# Side-chain swaps in a nanobody against an AraC family regulator

A surface that mixes aliphatic and aromatic side chains with charges of both signs poses a chemical problem: a binder must cover the nonpolar parts without stranding the charged ones away from water or a partner. This mostly helical site belonged to an AraC family helix-turn-helix protein from Gammaproteobacteria.

Target sequence: MPPYIDEITDLVRKQIAYLLHQGEPTIEQLAERLNYSRRTLQRRLTEAGTNFRKELNIVRYELAKSYLKDPRLQIVEIALLLGYAEHSPFTRAYKEWSGKTPQQAREEMNN

Starting nanobody sequence: DVQLQASGGGSVQAGGSLRLSCVASQNVSSFFELGWYRQVPGSQRERVALIEGRRISYAGSVEGRFTISRDNAKNSIYLQMNNLKPEDSAVYYCRAISLRTYWGQGTQVTVSS

The two are predicted to dock like this:
């Protein structure tokens, strides 16, 4: 029997990635795009063992790694592309996720 | 695309030990989350152990008996299972999370009393 891919989280992550192009997404915006009420979306995520904040952080981390490969993007610019108002919250989050600062991660990608 | 290959299952008597392995086709240090789940027929998969960044967590039923670890050089994660009980019998799956969720095919663990 093949492994089960979680369809709701796959859909949610794709929509979050889209919404980040327009600023920091809200759960209301995500629910609207998926044709759910907020309550229904929260329930479906809970049943999948996750929540909106976790899914947002997953997408932010993956996009951050992609953006860090481009040396022309300053760390503050990457933070803004990921929907942070300032670079400090991004630096703290990235360090929590990866164990290193965005600058350290960029330096390791170049070696 | 990410491929996960789980192995190390088998049959043991209660009180025994097994070590599960999961080899990824990509660098395991790059995933947001790595973990082990298990499933008995007719039930949903349940969390056994997770690595999320620097945090490790366990289901209460296995805490103190199971240890998850990661070997970045071998692109692998492991689940050391000690003091096994019949209720630990299940198919064990590794899981990796990046932009998508990836599952291994599973490895059967059978613990006889």
């Amino acid at each position: 029997m093949p492994p089960y891919i979680d369809e709701i989280t796959d859909l949610v992550r794709k929509q979050i990635a889209y919404l980040l192009h327009q600023g920091e997404p809200t759960i209301e915006q995500l629910a609207e795009r998926l044709n759910y009420s907020r309550r229904t979306l929260q329930r479906r995520l809970t049943e999948a063992g996750t929540n909106f904040r976790k899914e947002l952080n997953i997408v932010r981390y993956e996009l951050a790694k992609s953006y860090l490969k481009d040396p022309r993007l300053q760390i503050v610019e990457i933070a803004l592309l990921l929907g942070y108002a300032e670079h400090s919250p991004f630096t703290r989050a990235y360090k929590e996720w990866s164990g290193k600062t965005p600058q350290q991660a960029r330096e390791e990608m170049n070696n | 695309d990410v491929q996960l290959q789980a192995s190390g299952g088998g049959s043991v008597q209660a009180g025994g030990s097994l070590r599960l392995s999961c080899v990824a086709s990509q660098n395991v240090s790059s995933f947001f989350e790595l973990g082990w789940y298990r499933q008995v027929p007719g039930s949903q998969r349940e969390r056994v152990a997770l690595i999320e960044g620097r945090r490790i967590s366990y289901a209460g039923s296995v805490e103190g008996r199971f240890t998850i670890s990661r070997d970045n050089a071998k692109n692998s994660i492991y689940l050391q299972m000690n003091n096994l009980k019949p209720e630990d019998s299940a198919v064990y799956y590794c899981r990796a999370i990046s932009l998508r969720t990836y599952w291994g095919q599973g490895t059967q663990v059978t613990v006889s009393s």

Residues were numbered sequentially along each chain, without an antibody numbering scheme. All structures and effects on binding were computed, and none was measured. Each mutant was built on, and compared with, the best design so far, called the incumbent.

In the starting model, binder Phe32 in CDR1 lay against target Asn57, Ile58, Tyr61 and Trp97, while binder Glu33 and Glu52 formed salt bridges with target Lys54. CDR3 ran across target Ile58, Val59 and Glu62 and reached Asp10 and Arg13.

## The aromatic patch and the CDR3 surface

The mutant carrying F32K in CDR1 and G53Y in CDR2 was a far poorer predicted binder than the starting design. Lysine put a charge where binder Phe32 had covered a largely nonpolar patch, and tyrosine added bulk where Gly53 had grazed target Glu96 and Trp97. The mutant could not be placed reliably, and neither swap could be singled out.

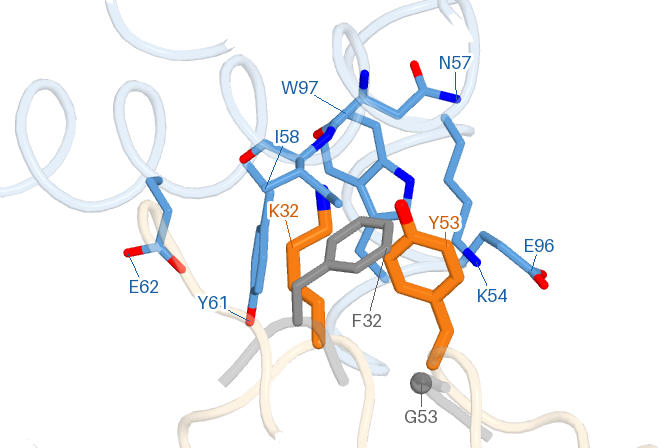
F32K and G53Y near target Ile58, Tyr61, Glu96 and Trp97, with old side chains in gray, new ones in orange and target residues in blue. Throughout, dashed lines are the polar contacts of just the one model drawn; the text counts only contacts that most of the models share.

Combining F31Y in CDR1 with S98W in CDR3 gave a poorer predicted binder. Binder Phe31 had only brushed target Tyr61, whereas Ser98 had rested against target Glu62. An indole may have been too bulky there, but without a dependable pose this remained conjecture.

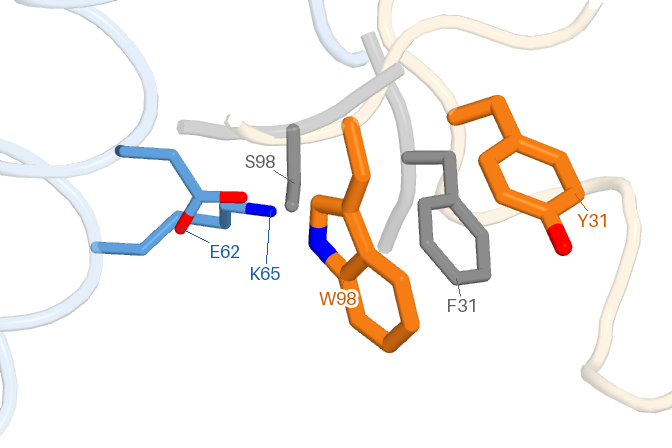
S98W and F31Y, shown with target Glu62 and Lys65.

The single CDR3 swap L99F made a far better predicted binder. Leucine had contacted target Val59 and Glu62. Phenylalanine kept those contacts, extended to target Arg13 and Lys14, and gained a backbone hydrogen bond to Arg13. Its broad ring probably covered the valine and the aliphatic stems of the charged residues more fully. This mutant became the incumbent.

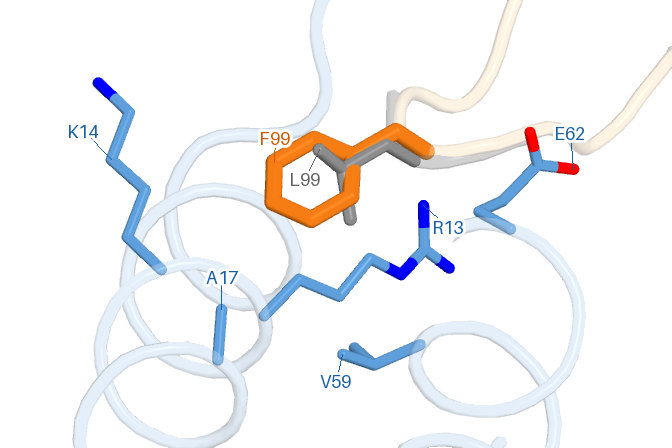
L99F among target Arg13, Lys14, Val59 and Glu62.

With F32T and E33I together in CDR1, the nanobody was a far poorer predicted binder. Threonine offered much less surface than the ring that had spanned target Ile58, Tyr61 and Trp97, and isoleucine could not replace the salt bridge from binder Glu33 to target Lys54. Either loss could have mattered, and no trustworthy pose emerged.

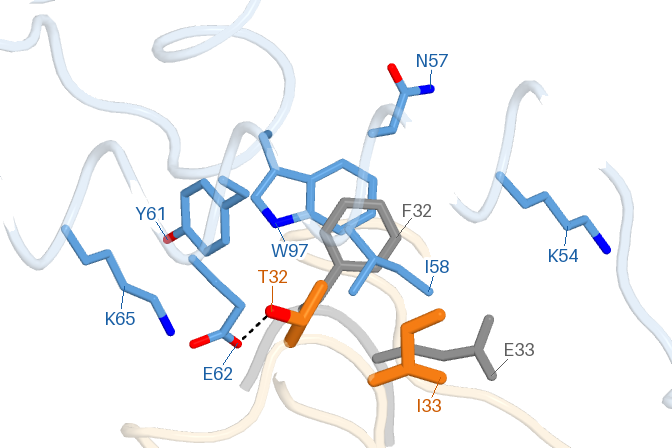
F32T and E33I beside target Lys54, Ile58, Tyr61 and Trp97.

## The rim at target Lys65 and its neighbors

A poorer predicted binder resulted from S30D in CDR1 paired with S98N in CDR3. Binder Asp30 retained the backbone hydrogen bond that serine had made to target Lys65, but formed no salt bridge. Asn98, like Ser98 in the incumbent, only skimmed target Arg13, Ile58 and Glu62. These unchanged contacts did not explain the decline.

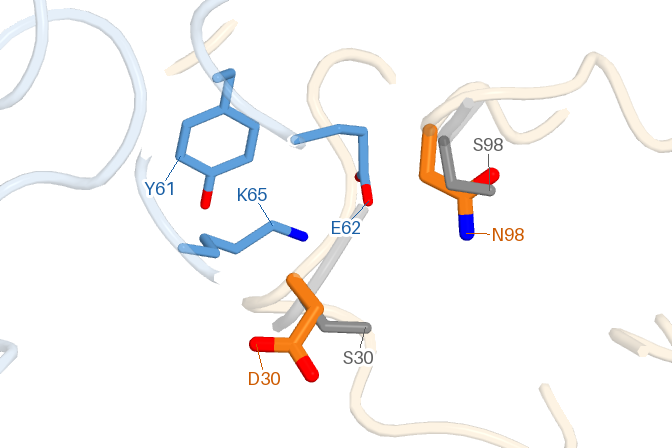
S30D and S98N near target Tyr61, Glu62 and Lys65.

The pair F32M and T101Y yielded a far poorer predicted binder. Flexible methionine replaced the rigid ring at binder position 32, and a bulky tyrosine replaced the CDR3 threonine that had hydrogen-bonded to target Arg13. The mutant's placement was uncertain, and the cost could not be divided between the swaps.

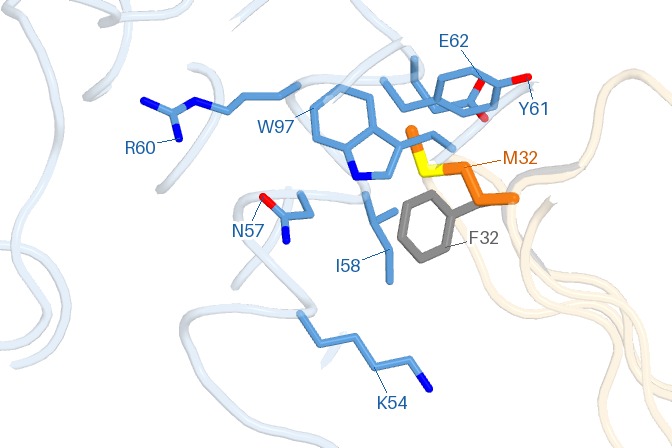
F32M, with the mutant overlaid on the earlier design's pose, near target Asn57, Ile58, Tyr61 and Trp97.

When S30D was combined with S98R, the mutant was a better predicted binder. Binder Asp30 added a salt bridge to its backbone hydrogen bond with target Lys65. Arg98 lay against target Glu62, which serine had hardly reached, although it also brought positive charge near Lys65, and binder Arg100 lost its salt bridge to target Asp10. Comparison with the S30D and S98N mutant showed that arginine suited position 98 better than asparagine did. Both swaps passed into the new incumbent.

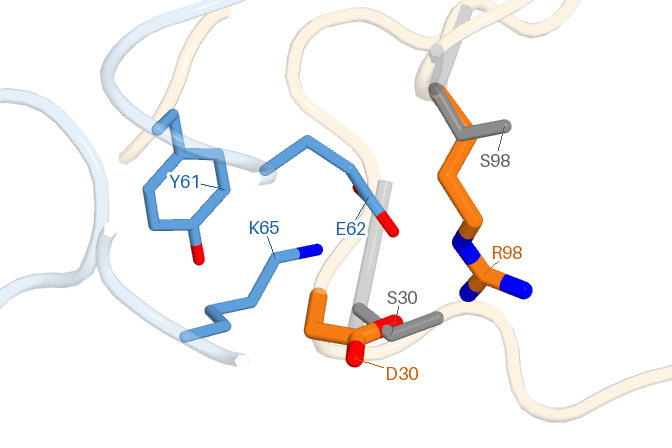
S98R and S30D with target Tyr61, Glu62 and Lys65.

## The surfaces around target Trp97 and Glu62

Introducing G53F in CDR2 alongside R100V in CDR3 produced a poorer predicted binder. Where glycine had made scant contact, binder Phe53 settled against target Tyr61 and Trp97, but binder Phe32 lost its hold on Trp97. Valine removed the positive charge that Arg100 had held near target Lys14, yet only grazed Arg13. A regained salt bridge between binder Glu52 and target Lys54 did not tip the balance.

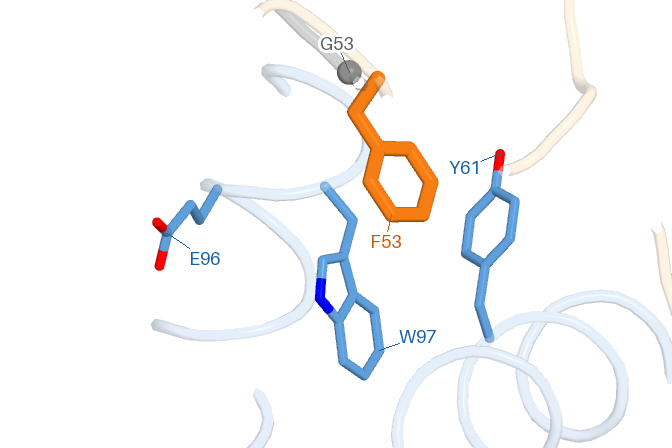
G53F beside target Tyr61, Glu96 and Trp97.

G53F on its own was also a poorer predicted binder, so the decline did not require R100V. The new ring again met target Tyr61 and Trp97 as binder Phe32 lost Trp97, while salt bridges formed from binder Glu52 to target Lys54 and from binder Arg100 to target Asp10. In this background, the ring may have traded one aromatic contact for another at some cost in fit.

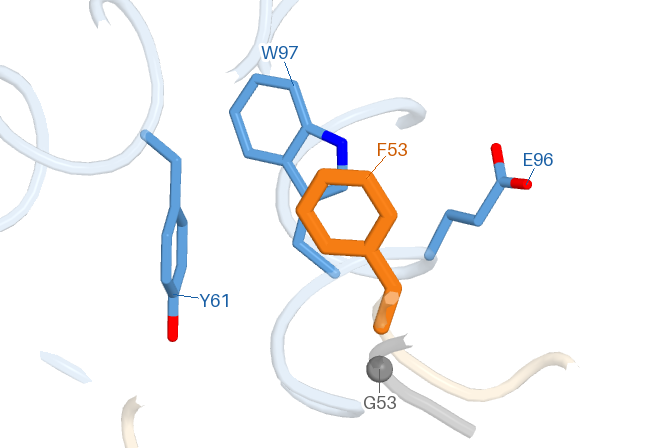
G53F as a single swap, with target Tyr61, Glu96 and Trp97.

The F32M and G53V mutant was a far poorer predicted binder. Binder Met32 still reached target Asn57, Ile58 and Tyr61, but lacked the contacts that phenylalanine had made with Lys54 and Trp97. Binder Val53 leaned on Trp97 instead. Binder Arg54 gained a hydrogen bond to the backbone of target Glu96 and contact with target Ser98, and binder Phe99 reached target Ala17. These additions apparently could not offset the lost ring, although the valine may also have contributed to the decline.

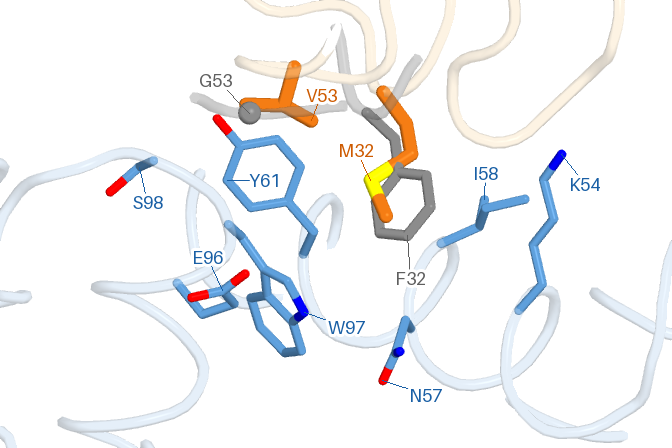
F32M and G53V among target Lys54, Ile58, Tyr61 and Trp97.

R98L alone made the nanobody a poorer predicted binder. Leucine preserved the contact with target Glu62 and removed the like charge near target Lys65, and binder Arg100 recovered its salt bridge to target Asp10. The contacts therefore did not account for the result. One possibility was that arginine's attraction to Glu62 outweighed its repulsion from Lys65, though no salt bridge was modelled.

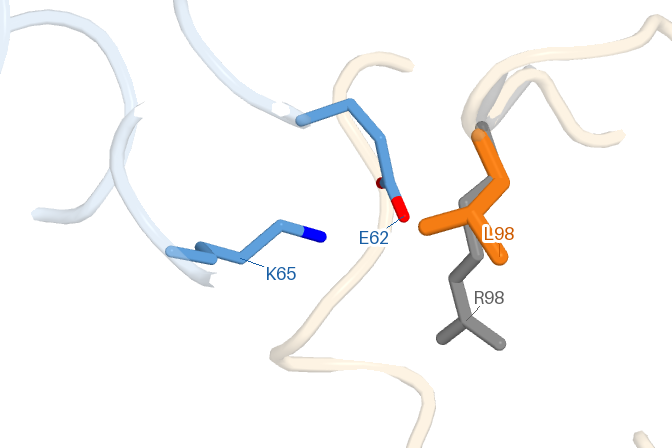
R98L next to target Glu62 and Lys65.

Pairing F31A with G53F gave a better predicted binder. Binder Ala31, like the phenylalanine before it, was only marginally in contact with target Tyr61, and Phe53 again covered Tyr61 and took over Trp97 from Phe32. Binder Asp30 gained a backbone hydrogen bond to Tyr61, Glu52 paired with target Lys54, and binder Arg54 left target Gly99 and hydrogen-bonded to the backbone of target Glu96.

Because G53F alone had been unfavorable, F31A made the difference in this background, perhaps by giving the loops room to settle around the added ring. F31A was not tested alone. The double mutant became the incumbent.

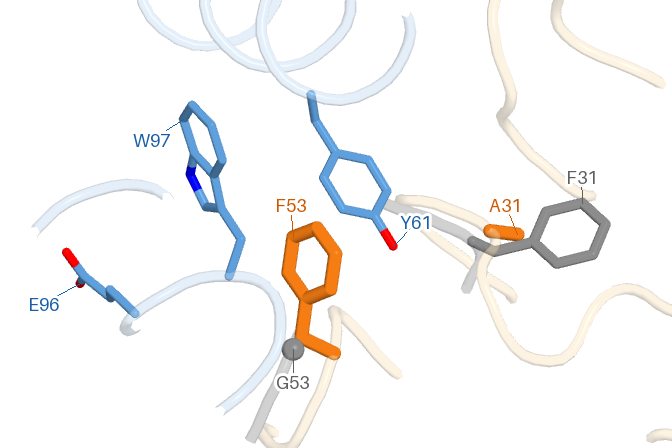
G53F and F31A with target Tyr61, Glu96 and Trp97.

## The charged margins of the site

A far poorer predicted binder came from D30G. Glycine kept the backbone hydrogen bond to target Lys65, but lost aspartate's salt bridge and packing with that lysine, as well as the backbone hydrogen bond to target Tyr61. Binder Glu52 also parted from target Lys54, while binder Arg54 returned to target Gly99. The missing carboxylate and a more flexible CDR1 were both plausible causes.

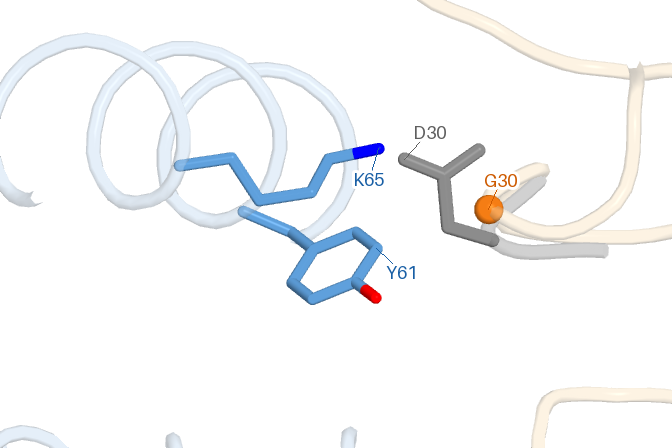
D30G beside target Tyr61 and Lys65.

The swaps E33Y and F99K together made a far poorer predicted binder, for which no reliable pose was obtained. Tyrosine removed an acidic partner of target Lys54. Lysine replaced the ring that had lain among target Arg13, Lys14, Val59 and Glu62, and its charge might have been repelled by the basic residues there. The two effects could not be separated.

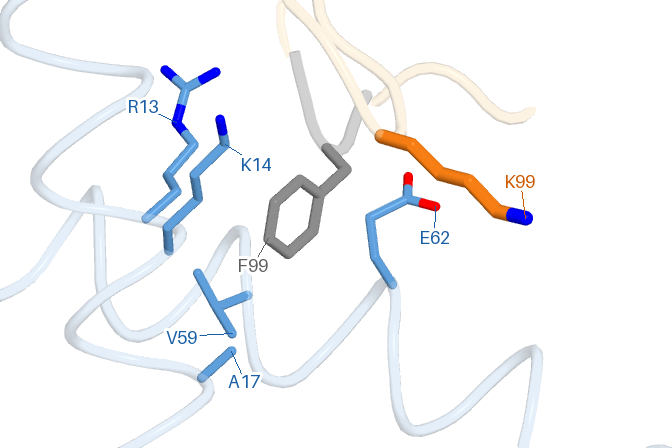
F99K among target Arg13, Lys14, Val59 and Glu62.

With D30N in CDR1 and R55G in CDR2, the design was a far poorer predicted binder. Binder Asn30 retained the backbone hydrogen bonds to target Tyr61 and Lys65 but lost the salt bridge and packing with Lys65. Gly55 made no lasting contact, whereas Arg55 had paired with target Glu96. Binder Phe53 moved from Tyr61 toward target Ser98 and Gly99, binder Arg54 exchanged its hydrogen bond to Glu96 for packing, and Glu52 disengaged from target Lys54. The lost ion pairs had probably helped to position the loops, though neither swap was isolated.

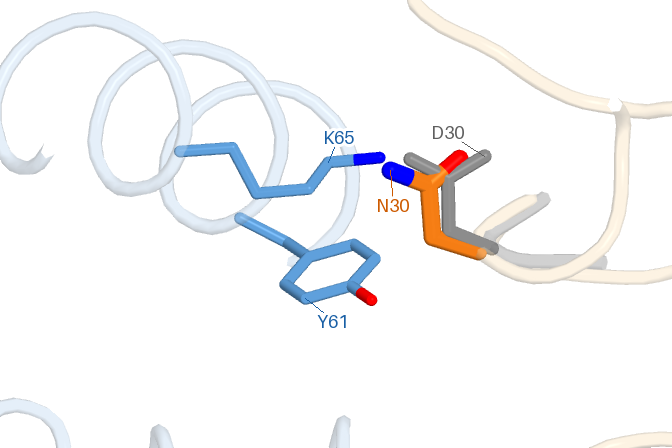
D30N near target Tyr61 and Lys65.

The CDR3 mutant bearing R100Y and T101L was a far poorer predicted binder. Tyrosine removed a positive charge near target Lys14, but leucine lacked the hydroxyl of binder Thr101, which had hydrogen-bonded to target Arg13. Larger nonpolar surfaces may have suited this polar edge badly, although the pose was too uncertain to tell.

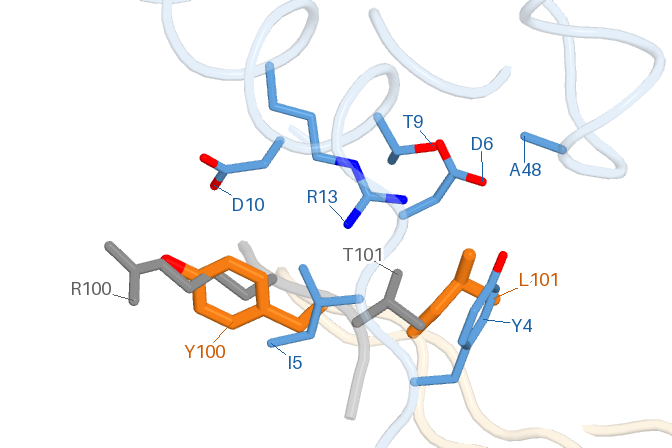
T101L and R100Y near target Tyr4, Asp6, Asp10 and Arg13.

## The interface as a whole

The best design carried S30D, F31A, G53F, S98R and L99F. It was a far better predicted binder than the starting nanobody, and its interface was modelled with confidence.

Best design: DVQLQASGGGSVQAGGSLRLSCVASQNVSDAFELGWYRQVPGSQRERVALIEFRRISYAGSVEGRFTISRDNAKNSIYLQMNNLKPEDSAVYYCRAIRFRTYWGQGTQVTVSS

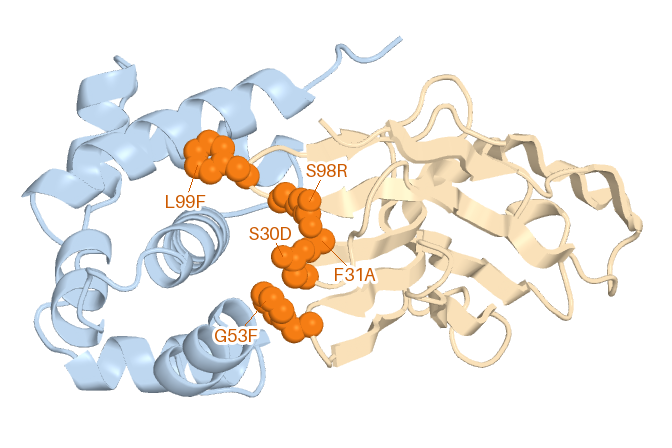
The whole final complex, with the target in pale blue, the binder in pale orange and side chains that differ from the start as orange spheres.

The predictions favored aromatic rings over the target's nonpolar surfaces. The clearest case was binder Phe99, among target Arg13, Lys14, Val59 and Glu62. Binder Phe32 covered target Ile58 and Tyr61, with binder Ile97 alongside, and every mutant that replaced Phe32 fared far worse, though each carried a second swap. Binder Phe53, against target Tyr61 and Trp97, was favored only when position 31 was reduced to alanine.

Around those rings, the predictions favored polar partners: binder Asp30 for target Lys65, and Arg98 over asparagine or leucine near target Glu62. With less direct evidence, they supported keeping binder Glu33 and Glu52 for target Lys54, Arg55 for target Glu96, and Thr101 for target Arg13. They argued against giving up these rings or ion pairs, and against judging a swap by one contact, since a restored salt bridge or a relieved repulsion repeatedly accompanied a poorer predicted binder.